The target was 2-oxoadipate dioxygenase/decarboxylase from Vibrionaceae.

Target sequence: MSNVEDLFEHLWQDYTERLCPSAIKVQKLLSQKSDKLMNDHIALRTFSGAKLGLNQLAKHFQALGYEQAGEYHFEVKKLYAHHYQHPDPNYPKVFISELCLPKCSDELNQIVESLVHDLPQQYTDNQAFLYQGRPWRITKEQYQTLAQESEYAAWVAAHGFGANHFTVSVNHLAGFMDVKQVNDFLVWHNFEMNQSGGDVKGSEEVGLQQSSTLADKVPVEFSDGELFIPGGFYEFAKRFAVEDSGELYQGFVTASADKIFESTNM

Starting nanobody, numbered sequentially: ELQLVESGGGLVQAGGSLTVSCAASGFKFSTYIMHWSRQAPGKERELVATINAVGLINYADTVKGRFTISRDNAKNTLYLQMNSLKPEDTAMYYCARRRGPYTPNGYWGQGTQVTVSG

All structures and effects described here were computed, not measured, and rest on a model's assessment of the predicted interface.

## Variant 1

The nanobody mutations N52->L in CDR2 and R98->M in CDR3 gave a large predicted loss against the starting design. N52 had hydrogen-bonded to target Y123 and rested against target Q132, while R98 had formed a salt bridge with target E221. Neither hydrophobic replacement could supply those polar bonds, a plausible reason why the variant could not be placed reliably on the target.

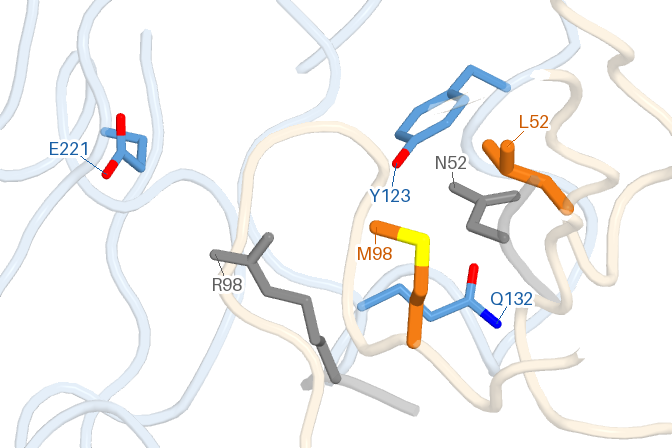
N52->L and R98->M near target Y123, Q132 and E221, with old side chains gray, new ones orange and target residues blue. Each close-up shows one of several predicted models, with close polar atoms joined by dashes; some don't hold up in repeat predictions, and the text doesn't count them.

## Variant 2

With N58->F in CDR2 and P101->M in CDR3, the starting design became a better predicted binder. Both positions only grazed the target before and after: F58 lay near target R137, and M101 near target R134 and P135. Such light contacts did not explain the gain. Both mutations were carried forward in the current lead.

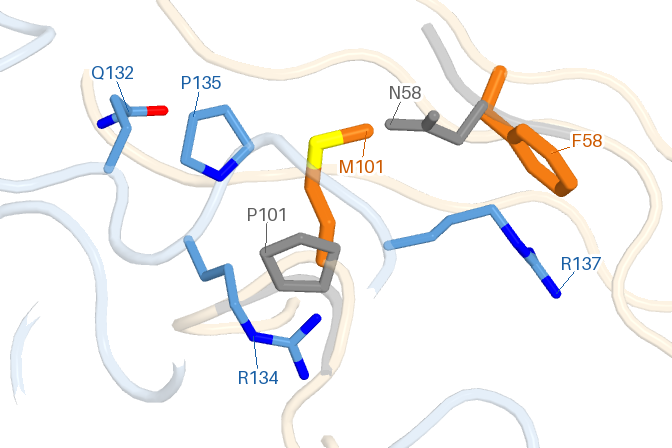
N58->F and P101->M beside target Q132, R134, P135 and R137.

## Variant 3

Combining L56->N in CDR2 with R97->S in CDR3 made a far poorer predicted binder. L56 had nestled against target Y123 and P135, whereas R97 had only brushed target E17. A polar amide probably suited those two rings less well than leucine, but no dependable complex emerged, and the two effects could not be separated.

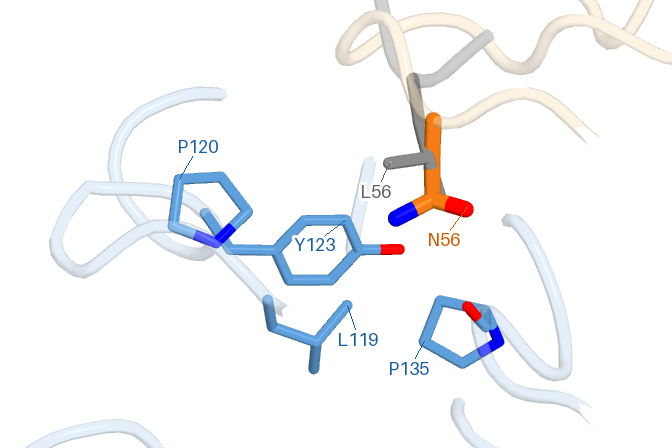
L56->N among target L119, P120, Y123 and P135.

## Variant 4

The CDR3 mutations Y102->H and T103->W left predicted binding essentially unchanged. H102 kept tyrosine's contacts with target R134 and W136 and its backbone-to-backbone hydrogen bond with target E221. It stopped packing against target R137 but bonded to the backbone of target W136. W103 lay against target E17, R18 and P219, where threonine had made little contact. The added contact brought no net benefit, and the current lead stood.

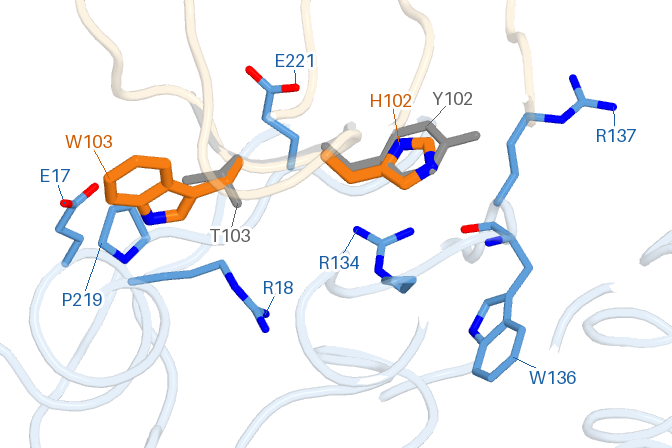
Y102->H and T103->W with target E17, R18, R134, W136, P219 and E221.

## Variant 5

A large predicted loss followed A53->H in CDR2 and G100->V in CDR3. A53 had sat against target Q132 and hydrogen-bonded to it through the backbone, while G100 had skimmed target R18. Histidine may have crowded a tight site, or valine may have restricted the loop's shape. The binding geometry was too uncertain to tell.

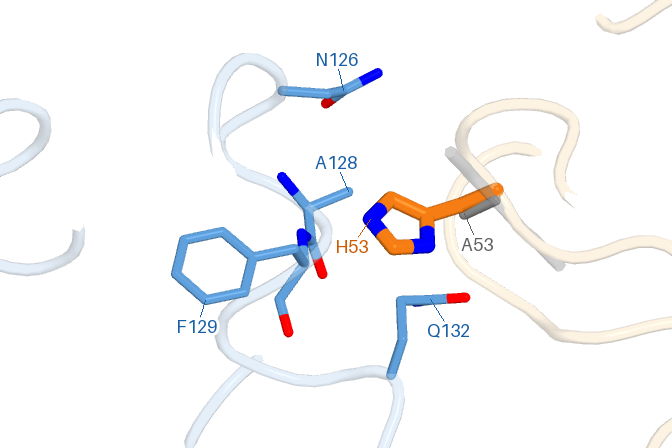
A53->H, overlaid on the earlier design's pose, near target N126, A128, F129 and Q132.

## Variant 6

The reversion F58->N, paired with R99->F in CDR3, produced a far poorer predicted binder. R99 had lain along target Q13, D14, E17 and R18, with a hydrogen bond to Q13 and a salt bridge to E17. Phenylalanine could form neither bond. However, the variant had no reliable placement and also lacked F58, so it did not establish that arginine was needed.

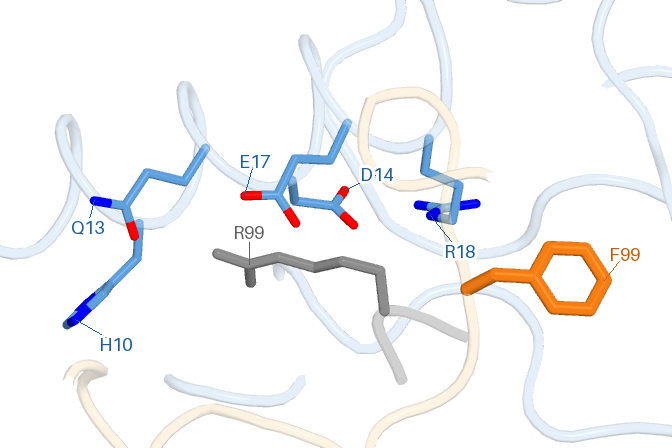
R99->F, overlaid on the earlier design's pose, beside target H10, Q13, D14, E17 and R18.

## Variant 7

Together, Y32->W in CDR1 and R99->F and Y102->F in CDR3 gave a large predicted gain. Y32 had scarcely reached the target, but W32 spread across its helical residues H10, Q13, D14 and Y131. F99 retained only packing against target E17. F102 kept its contacts with target R134, W136 and R137 and its backbone bond to target E221, suggesting that the hydroxyl was dispensable. Binder T31 also gained a hydrogen bond to target H10, and binder T103 one to the backbone of target P219.

The broad indole may have covered surface vacated by R99, which could explain why R99->F fared differently in variant 6, although no mutation was isolated. All three were carried into the current lead.

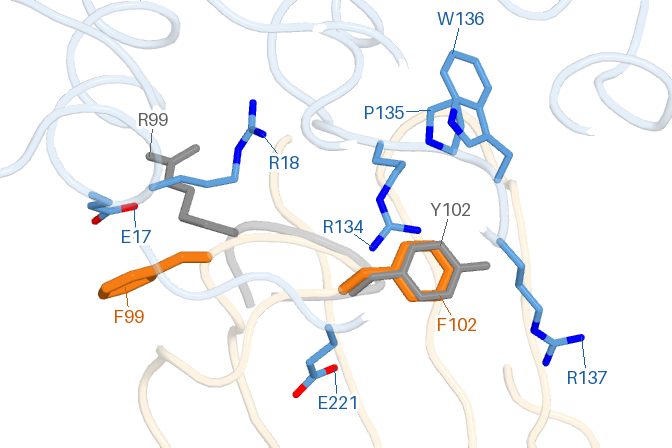
R99->F and Y102->F with target E17, R18, R134, W136, R137 and E221.

## Variant 8

The mutations W32->L and F102->L caused a large predicted loss. L32 made no lasting contact with the patch that tryptophan had covered, and L102 only grazed target R134, W136 and E221, without the backbone bond. Binder L56, F58 and T103 lost contacts too. Hydrophobicity alone was apparently insufficient: at least one site seemed to need the reach and flat face of a ring.

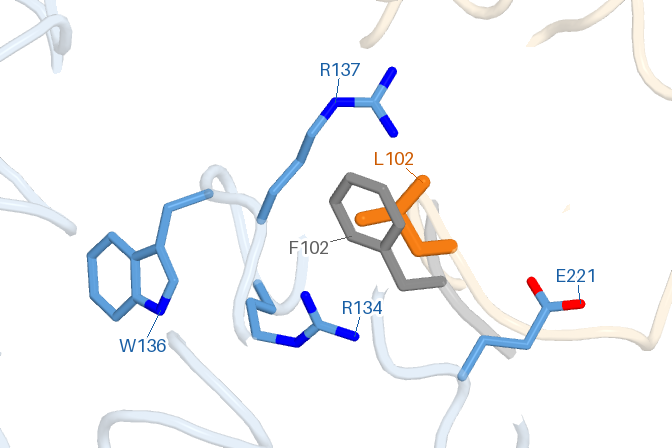
F102->L near target R134, W136, R137 and E221.

## Variant 9

The variant carrying K28->H in CDR1, N52->Q and F99->R was a far poorer predicted binder than the current lead. H28 lost lysine's salt bridge to target D6, while Q52 still hydrogen-bonded to target Y123. R99 recovered its old bonds to target Q13 and E17, but binder W32 came away from target H10, Q13 and D14. Arginine and tryptophan may have competed for one surface, though the other mutations could also have been responsible.

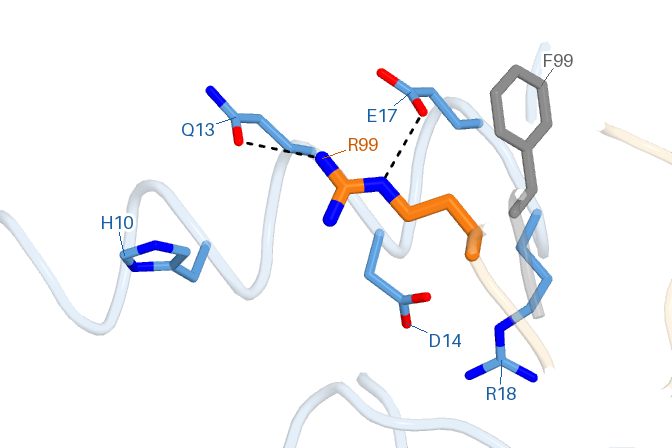
F99->R alongside target H10, Q13, D14, E17 and R18.

## Variant 10

Introducing I33->D in CDR1 with R98->K and Y107->K in CDR3 led to a predicted loss. D33 kept little of isoleucine's contact with target Q132. K98 preserved the positive charge but not the salt bridge to target E221, perhaps because it lacked arginine's reach and forked tip. K107 gave up a faint contact with target E17, and binder R97 lost the salt bridge it made to that residue in the current lead.

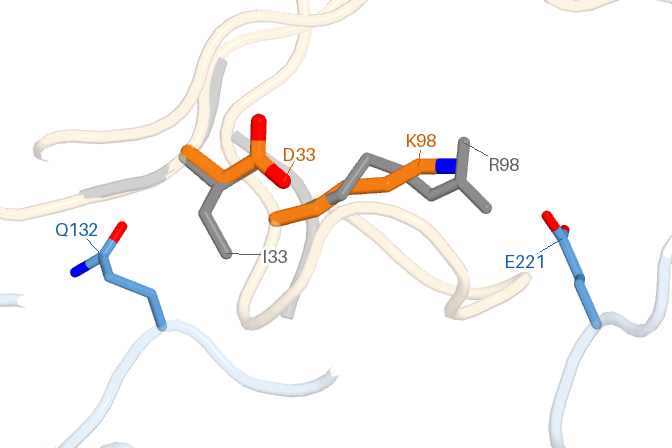
I33->D and R98->K with target Q132 and E221.

## Variant 11

The CDR3 pair R97->G and T103->R yielded a poorer predicted binder. Glycine removed the salt bridge to target E17. R103 formed a new one to target E226 but lost threonine's hydrogen bond to the backbone of target P219. Binder W32 again left target H10, Q13 and D14, so the new ion pair apparently did not compensate for a looser fit along the helix.

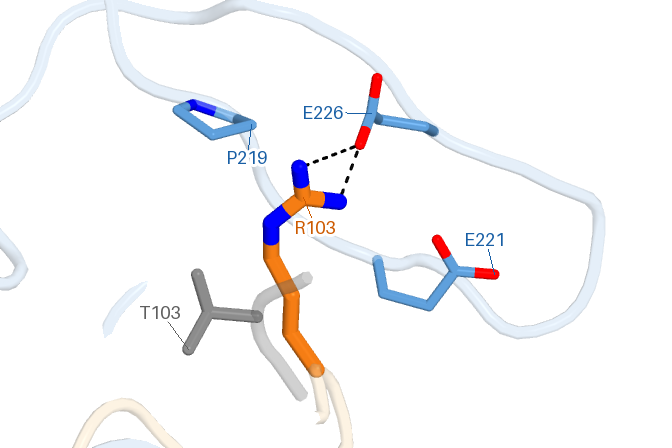
T103->R near target P219, E221 and E226.

## Variant 12

Predicted binding held about level after F58->A and F102->W. In the current lead, F58 lay against target P135 and R137, contact that alanine largely surrendered. W102 stayed against target R134 and R137, kept the backbone bond to target E221, and added hydrogen bonds to the target backbone at R134 and W136. Either both mutations were tolerated or their effects cancelled. Neither was retained.

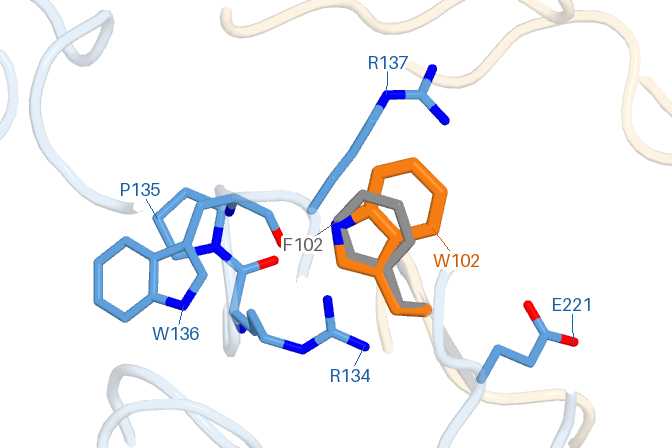
F102->W among target R134, P135, W136, R137 and E221.

## Variant 13

A far poorer predicted binder resulted from I33->E, N52->L and F102->Y. No trustworthy complex was obtained. Tyrosine had been accommodated at position 102 earlier, so the likelier causes were the charge replacing isoleucine beside target Q132 and the removal of the N52 hydrogen bond to target Y123.

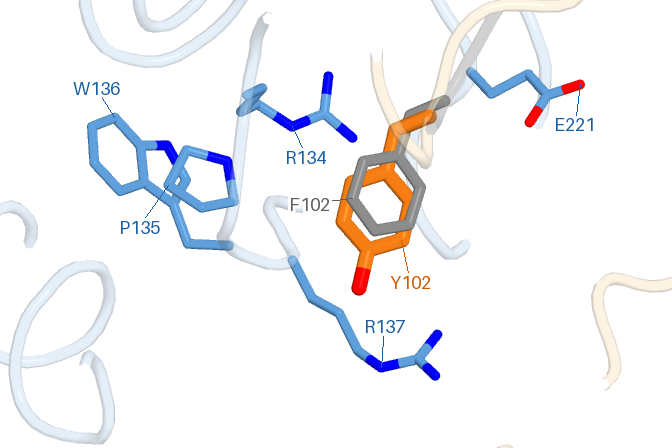
F102->Y beside target R134, P135, W136, R137 and E221.

## Variant 14

The mutations K28->R and N52->H brought a large predicted loss. Arginine could in principle have kept the salt bridge to target D6, whereas histidine may have been too bulky for asparagine's place by target Y123 and Q132. The model found no convincing arrangement, leaving this explanation tentative.

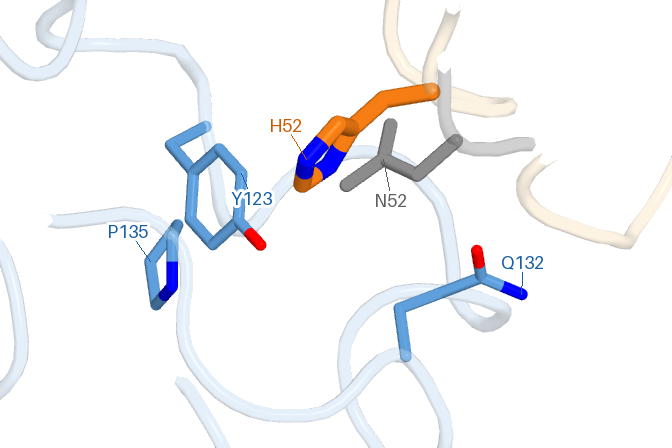
N52->H near target Y123, Q132 and P135.

## What the predictions favored

Variant 7 was the best design overall and a far better predicted binder than the start. It carried Y32->W, N58->F, R99->F, P101->M and Y102->F.

Final sequence: ELQLVESGGGLVQAGGSLTVSCAASGFKFSTWIMHWSRQAPGKERELVATINAVGLIFYADTVKGRFTISRDNAKNTLYLQMNSLKPEDTAMYYCARRFGMFTPNGYWGQGTQVTVSG

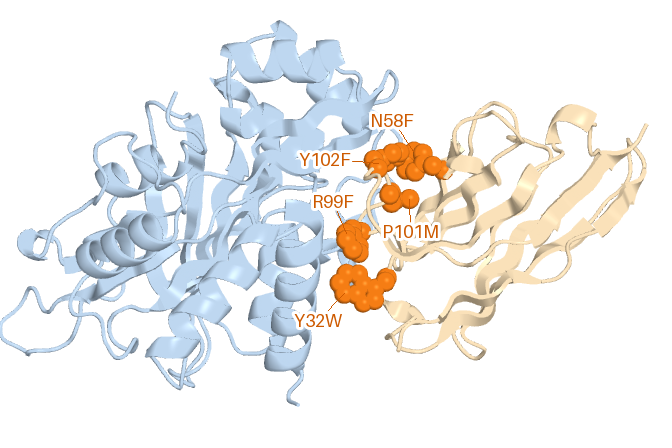
The final complex, with the target pale blue, the binder pale orange and side chains that differ from the start as orange spheres.

The predictions favored aromatic side chains on two target surfaces. Binder W32, accompanied by F99, covered the target's helical face from H10 to E17. A ring at binder position 102 lay on the target loop from R134 to R137, with its backbone bonded to target E221. Phenylalanine, tyrosine, histidine and tryptophan each fitted there.

Around target Y123 and Q132, the preferred binder kept hydrogen-bonding T31 and N52, a small A53, and hydrophobic I33, V54 and L56. Its K28, R97 and R98 paired with the target's acidic D6, E17 and E221, respectively.

The predictions disfavored variants that replaced N52, put leucine at both 32 and 102, made 33 acidic or 56 polar, enlarged 53 and 100, or broke those salt bridges. Because the mutations came in groups, these cautions apply more firmly to the combinations than to any single residue.